Minibinder design against a DinB family protein

Target, a DinB family protein: MTRAEQRLNSNHGRLVRAARAVPERLRNVPMPGWGWTPRDLLAHVAVWQEEALRHLAEPDAPWPARPEVDAWNATALRMLRHLTWDEVLARLEANHAGLRGHLDMDPPRWFGACTYWHYTEHTRALLTFLRAFDQSVTTTVAPIAAQS

Starting minibinder, 68 residues: MSVYAIIPEVDEKFEERVEKRGGRVKTYKVDGKTVIHVNKEFLSELKNVTILKNEQAFEILKKILESQ

Predicted starting complex, target first:
Amino acid sequence: MTRAEQRLNSNHGRLVRAARAVPERLRNVPMPGWGWTPRDLLAHVAVWQEEALRHLAEPDAPWPARPEVDAWNATALRMLRHLTWDEVLARLEANHAGLRGHLDMDPPRWFGACTYWHYTEHTRALLTFLRAFDQSVTTTVAPIAAQS
Amino acid sequence: MSVYAIIPEVDEKFEERVEKRGGRVKTYKVDGKTVIHVNKEFLSELKNVTILKNEQAFEILKKILESQ
Repeated sequence: MTRAEQRLNSNHGRLVRAARAVPERLRNVPMPGWGWTPRDLLAHVAVWQEEALRHLAEPDAPWPARPEVDAWNATALRMLRHLTWDEVLARLEANHAGLRGHLDMDPPRWFGACTYWHYTEHTRALLTFLRAFDQSVTTTVAPIAAQS
Repeated sequence: MSVYAIIPEVDEKFEERVEKRGGRVKTYKVDGKTVIHVNKEFLSELKNVTILKNEQAFEILKKILESQ
């Protein structure tokens, strides 16, 4: 197993573990500072896994253009609005399996930003939300505003 | 970007307008107050809005969930 595949597996596993720690009653509650629910955040991660898969298959495909990337993310999330929590998790797992199939060699430099570094960023957001909610926090969670 | 805020009241037409324009809106009743989560660009259509900081929003969320 390559170092990139080890990192992909480890960081994806941490994200899924954090997601499974979200109580059912919180899964569709907008997270203060984010504007997204935990379900939205996971769906957003799945969208970017799929963009990574698309660019691995078609390296010359265009990326979402700035300054419209936020609108693009919102549209992509709206396309997934009907998926349940379990369906979003299943999509993450299926996308992860596809991504692993591309890591026999060093991935392109953009790969981590769509995958394992993106997983780390959003794992932190989920855990911070859960910790703040449980502790009746007097400290504002530092939001990672609408990243793509 | 969206926020939690306290408002006096919101009518059904406001929520419908937000949804038709692709925005998000959700309304709660807490301690006799109306709490709304909505995209910031729609706040100008509301009067007497008090935008909640994140820690205030967490306290409101706890009350909403305890009162169900």

The site combined a target loop, Val29 to Gly35, with helical residues that included Arg25, Leu26, Phe129, Ala132 and Phe133. The binder's third helix laid Ala57, Phe58, Leu61, Lys62 and Leu65 along this largely nonpolar surface. From the binder's strands, Tyr4 and His37 met target Pro30, while binder Arg24 formed a salt bridge with target Asp40.

All structures were modelled, and every verdict on binding is a prediction from the modelled interface, not a measurement. Each round mutated the best design so far, called the template, and was compared with it.

Round 1. Mutating tyrosine 4 to arginine, in the binder's first strand, was predicted to weaken binding greatly. The tyrosine had rested against target Pro30 and hydrogen bonded to its backbone, whereas the mutant could not be placed reliably on the target. Aromatic rings stack well on proline, and a flexible, charged side chain was probably a poor substitute. Tyr4 stayed.

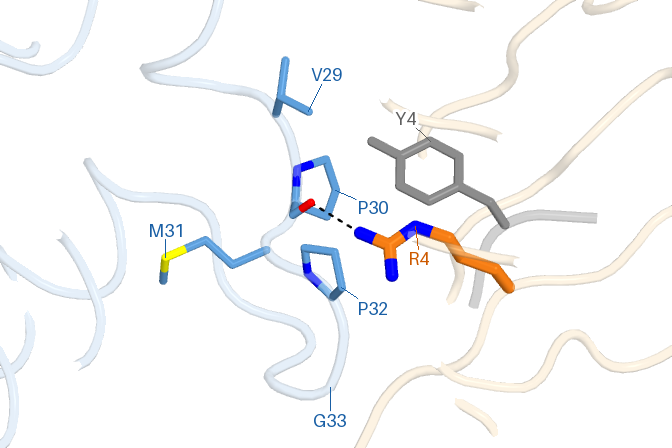
Tyrosine 4 to arginine, with the old side chain in gray, the new one in orange and target residues Val29 to Gly33 in blue. Throughout, dashed lines are the polar contacts of just the one model drawn; the description keeps to bonds found in a majority of the models.

Round 2. In the third helix, alanine 57 to glycine was predicted to weaken binding. The alanine's methyl group had touched target Pro32, and without it the model found no dependable arrangement of the complex. Glycine both removes that group and makes a helix less stable, so either effect could have been responsible. The template kept Ala57.

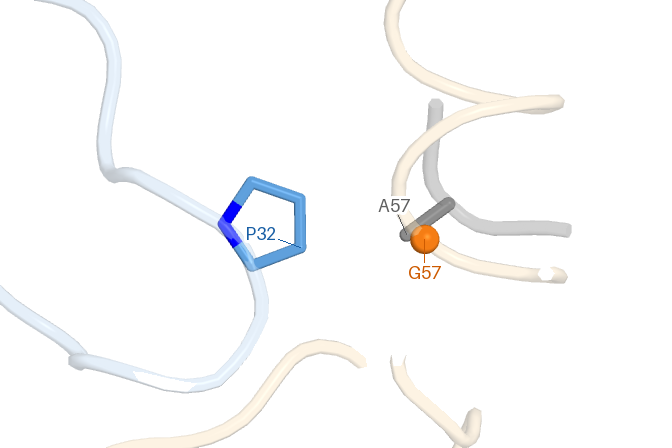
Alanine 57 to glycine, beside target Pro32.

Round 3. Two third-helix mutations, glutamate 55 to threonine and glutamate 59 to tyrosine, together left predicted binding about the same. Glu55 had made no lasting contact, and Glu59 had only grazed target Ser136. In the mutant the binder shifted, with Tyr59 lying against target Thr138 and Val141 and Thr55 just brushing Val141. These new contacts near the target's C-terminus brought no net gain, and neither mutation was kept.

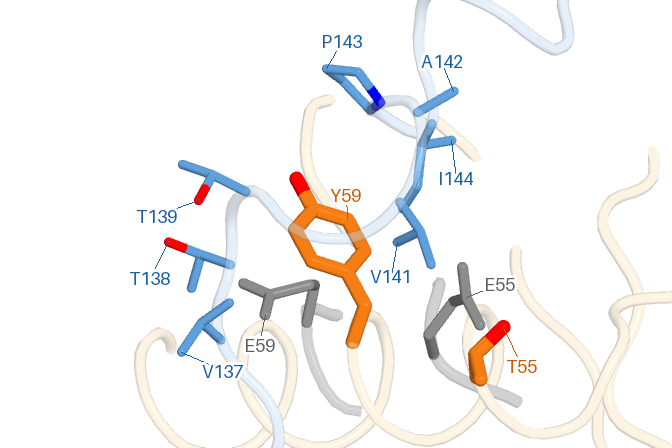
Glutamate 55 to threonine and glutamate 59 to tyrosine, with target residues including Thr138 and Val141.

Round 4. A large weakening of binding was predicted for leucine 61 to alanine, also in the third helix. The leucine had sat against target Val29 and Phe133, linking the loop and helical parts of the site. No trustworthy complex emerged for the mutant, plausibly because alanine was too short to fill that hydrophobic space. Leu61 was retained.

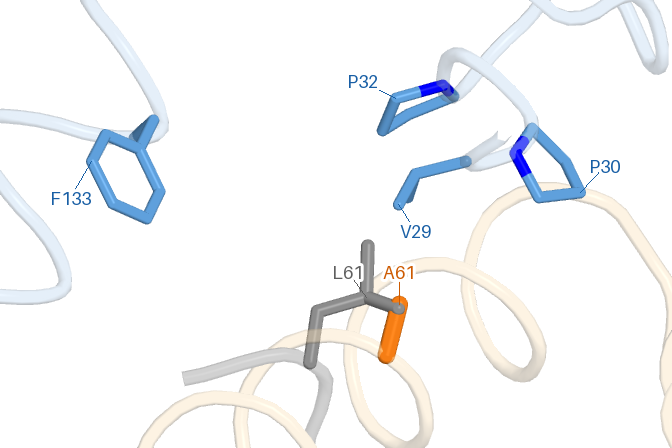
Leucine 61 to alanine, among target Val29, Pro30, Pro32 and Phe133.

Round 5. Histidine 37 to asparagine, in the third strand, was predicted to strengthen binding. The histidine had touched target Pro30 and Gly35, while the asparagine touched only Pro30, and binder Leu65 also lost its packing against target Arg25. A smaller polar residue may have fitted more easily beside the loop, but the contacts alone did not explain the gain. This design became the template.

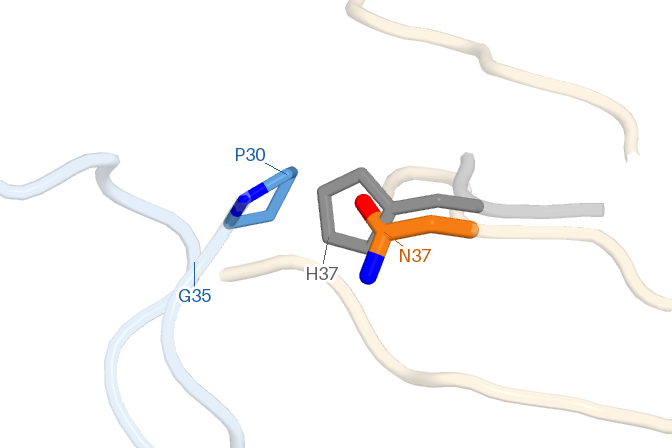
Histidine 37 to asparagine, next to target Pro30 and Gly35.

Round 6. Phenylalanine 58 to leucine and leucine 65 to alanine, made together in the third helix, were predicted to weaken binding. Phe58 had nestled among target Pro32, Phe129, Ala132 and Phe133, and Leu65 had met Leu26 and Phe133. The mutant's position on the target was uncertain. Both mutations removed nonpolar surface, but this round could not separate their effects, and both were dropped.

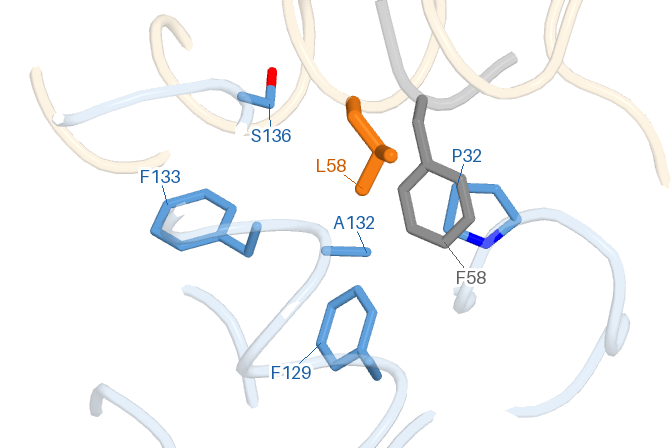
Phenylalanine 58 to leucine, with target Pro32, Phe129, Ala132, Phe133 and Ser136.

Round 7. Binding was predicted to weaken on mutating lysine 62 to leucine. From the third helix, the lysine had lain along target Phe133 and donated a hydrogen bond to the backbone of Ala132. The mutant gave no well-defined complex. Leucine offers nonpolar surface but no side-chain donor, so the loss of the lysine's reach and polar tip may have mattered. Lys62 remained.

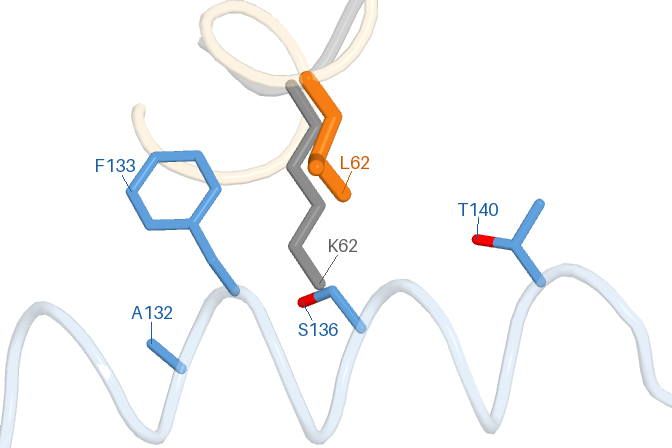
Lysine 62 to leucine, near target Ala132, Phe133, Ser136 and Thr140.

Round 8. Alanine 57 to leucine was predicted to weaken binding sharply. The alanine had fitted against target Pro32, and the leucine variant could not be docked with any certainty. Together with the glycine result, this suggested a tight spot where a methyl group was useful but a larger side chain held the helix away from the loop. The template was unchanged.

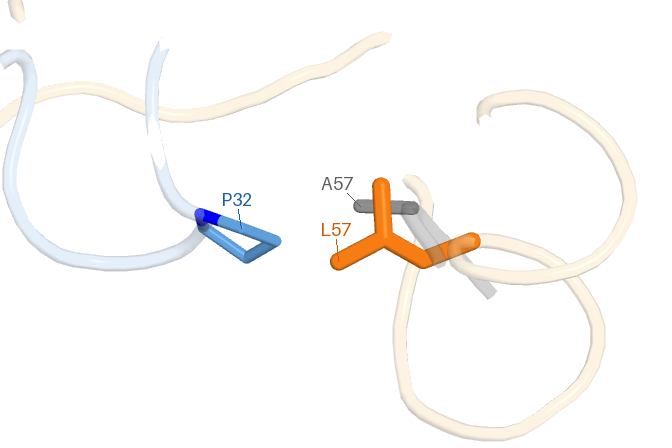
Alanine 57 to leucine, facing target Pro32.

Round 9. Leucine 65 to isoleucine, near the end of the third helix, made little difference to predicted binding. The isoleucine preserved the leucine's contacts with target Leu26 and Phe133 and also reached Arg25. The two side chains are the same size and differ in branching, so exact shape seemed unimportant here. The template kept its leucine.

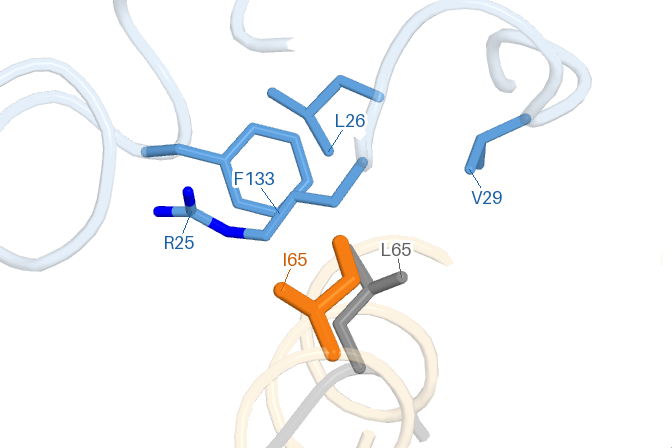
Leucine 65 to isoleucine, with target Arg25, Leu26, Val29 and Phe133.

Round 10. Arginine 21 to asparagine, in the first helix, was paired with phenylalanine 58 to leucine, and predicted binding stayed about level. Neither residue at position 21 made steady contact with the target. Leu58 still met target Pro32, Ala132 and Phe133, though no longer Phe129. Leucine thus appeared tolerable at 58, suggesting that the loss in round 6 came from Ala65 or from that particular combination. Neither mutation was carried forward.

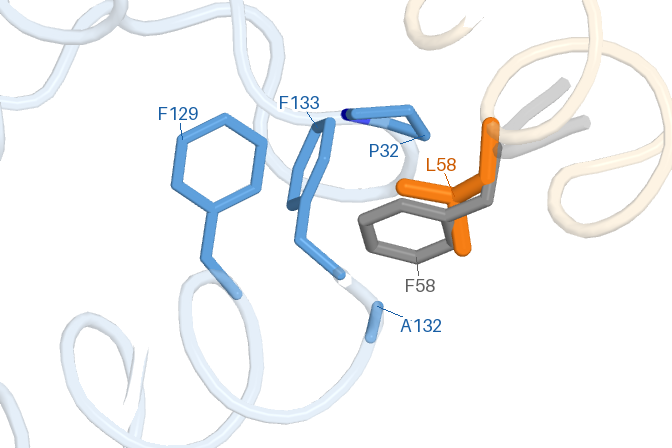
Phenylalanine 58 to leucine, among target Pro32, Phe129, Ala132 and Phe133.

Round 11. With leucine 65 to arginine, binding was predicted to weaken. The leucine had leaned on target Leu26 and Phe133, and the model could not settle where the mutant bound. A long, positively charged side chain may have suited neither these nonpolar residues nor the like charge of nearby target Arg25. The mutation was discarded.

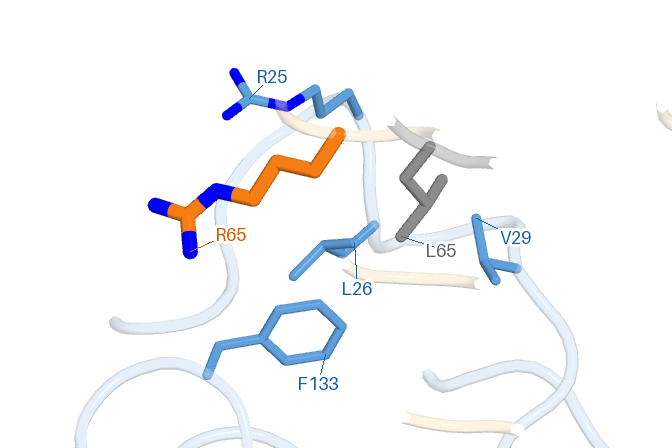
Leucine 65 to arginine, beside target Arg25, Leu26, Val29 and Phe133.

Round 12. Phenylalanine 58 to tyrosine was predicted to strengthen binding. The new ring had the same target neighbours as the old: Pro32, Phe129, Ala132 and Phe133. Tyrosine preserved the aromatic packing that suits such a patch, but its hydroxyl made no evident hydrogen bond to the target, so the source of the gain was unclear. Tyr58 joined Asn37 in the template.

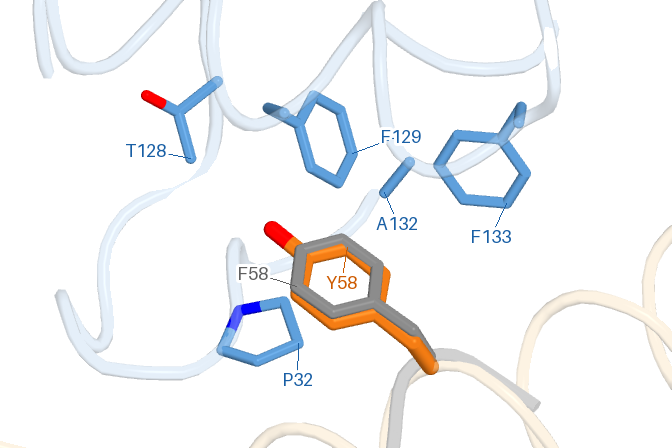
Phenylalanine 58 to tyrosine, with target Pro32, Thr128, Phe129, Ala132 and Phe133.

Round 13. Mutating leucine 61 to phenylalanine was predicted to weaken binding severely. In the template, the leucine had fitted between target Val29, Pro32 and Phe133, while the mutant had no reliable placement. Since alanine had also fared badly, hydrophobicity alone seemed insufficient. The space was probably matched to leucine and too confined for a rigid ring, and Leu61 stayed.

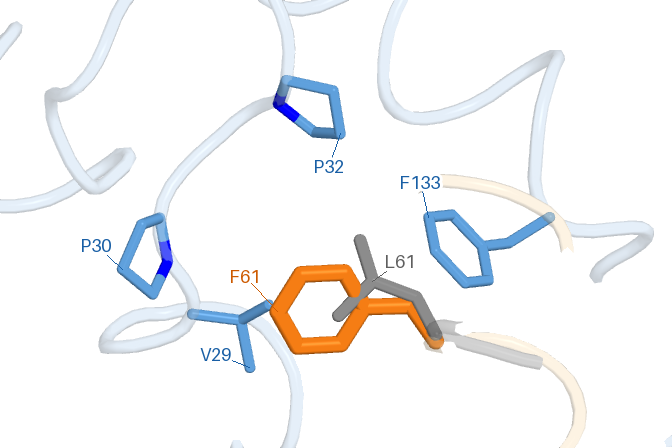
Leucine 61 to phenylalanine, among target Val29, Pro30, Pro32 and Phe133.

Round 14. In the second strand, lysine 26 to phenylalanine was predicted to strengthen binding. The lysine had touched target Pro30 and hydrogen bonded to the backbone of Asn28, whereas the phenylalanine lay against Pro30 and Thr37. A hydrogen bond from binder Ser2 to the backbone of target Gly35 also disappeared. Covering the proline with a flat nonpolar ring apparently outweighed the lost polar contacts, and Phe26 entered the template.

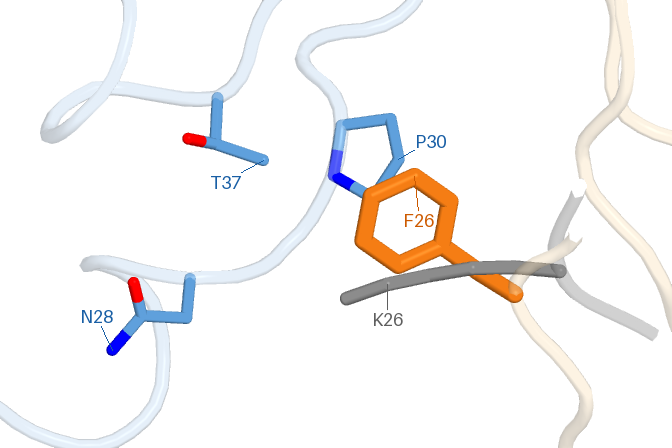
Lysine 26 to phenylalanine, near target Asn28, Pro30 and Thr37.

Round 15. Leucine 46 to valine, in a binder loop, and leucine 65 to serine were together predicted to strengthen binding. Position 46 had no steady target contact before or after. Leu65 had touched target Arg25 and Phe133, with a hydrogen bond from its backbone to Arg25, and Ser65 kept only the packing against Arg25. Elsewhere, binder Ser2, Tyr28 and Ile64 gained contacts with target Trp34, Pro30 and Val29 respectively, while binder Asn54 left target Pro32. The binder may have settled better around the loop, though neither mutation could be credited alone. Both were kept.

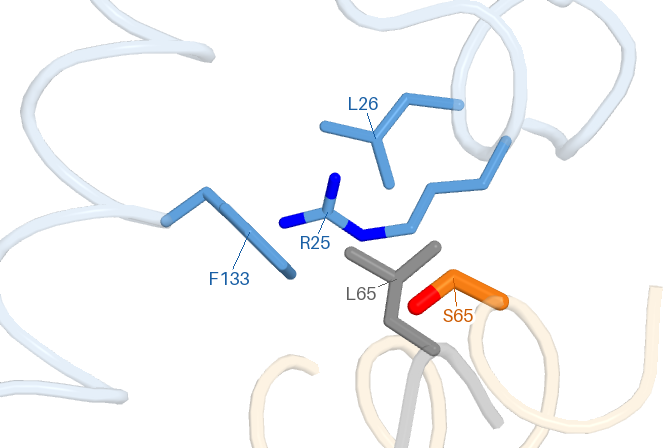
Leucine 65 to serine, with target Arg25, Leu26 and Phe133.

Round 16. Arginine 24 to lysine, in a binder loop, was predicted to weaken binding. The arginine had formed a salt bridge with target Asp40 and lain against target Arg81 despite their like charges. The lysine held no steady contact, binder Glu19 lost its salt bridge to Arg81, and binder Ser2 lost target Trp34. Positive charge alone seemed insufficient, probably because arginine's flat guanidinium group can pair with a carboxylate and stack at the same time. Arg24 was retained.

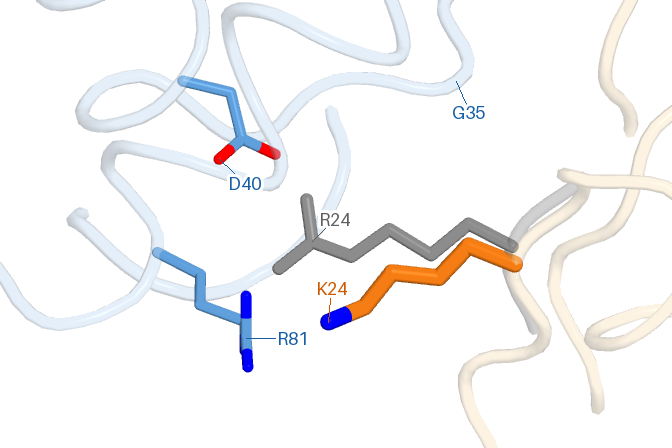
Arginine 24 to lysine, near target Gly35, Asp40 and Arg81.

The best design overall was the template from round 15, carrying Phe26, Asn37, Val46, Tyr58 and Ser65. It was predicted to bind far more strongly than the starting design, and its interface was modelled with confidence.

Final sequence: MSVYAIIPEVDEKFEERVEKRGGRVFTYKVDGKTVINVNKEFLSEVKNVTILKNEQAYEILKKISESQ

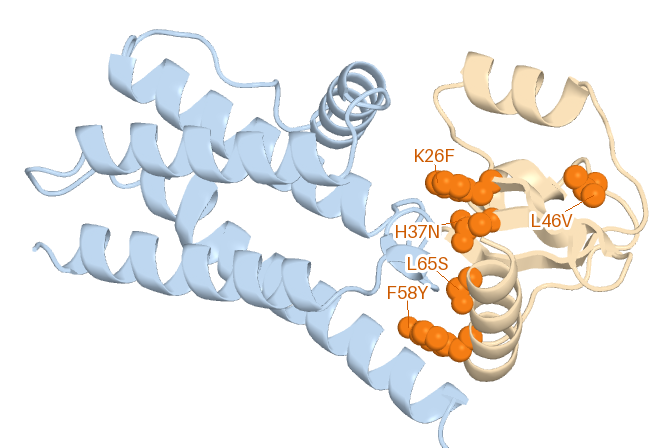
The whole final complex, with the target in pale blue, the binder in pale orange and the side chains that differ from the start as orange spheres.

Against this target, the predictions favored a binder that enclosed the loop prolines, Pro30 and Pro32, and covered the neighbouring patch around Phe133. On the binder's strands, that meant aromatic rings at positions 4 and 26 against target Pro30, with asparagine preferred to histidine at 37. On its third helix, it meant alanine at 57, leucine at 61 and tyrosine ahead of phenylalanine or leucine at 58. Around this core, the predictions favored arginine at binder position 24, opposite target Asp40, and lysine over leucine at 62. Binder position 65 was less clear-cut: leucine and isoleucine were comparable, and serine was favored when it came with Val46.

The binder changes to avoid, by the same predictions, were shrinking or enlarging residues 57 and 61, placing arginine at 4 or 65, combining Leu58 with Ala65, and treating lysine as a stand-in for Arg24.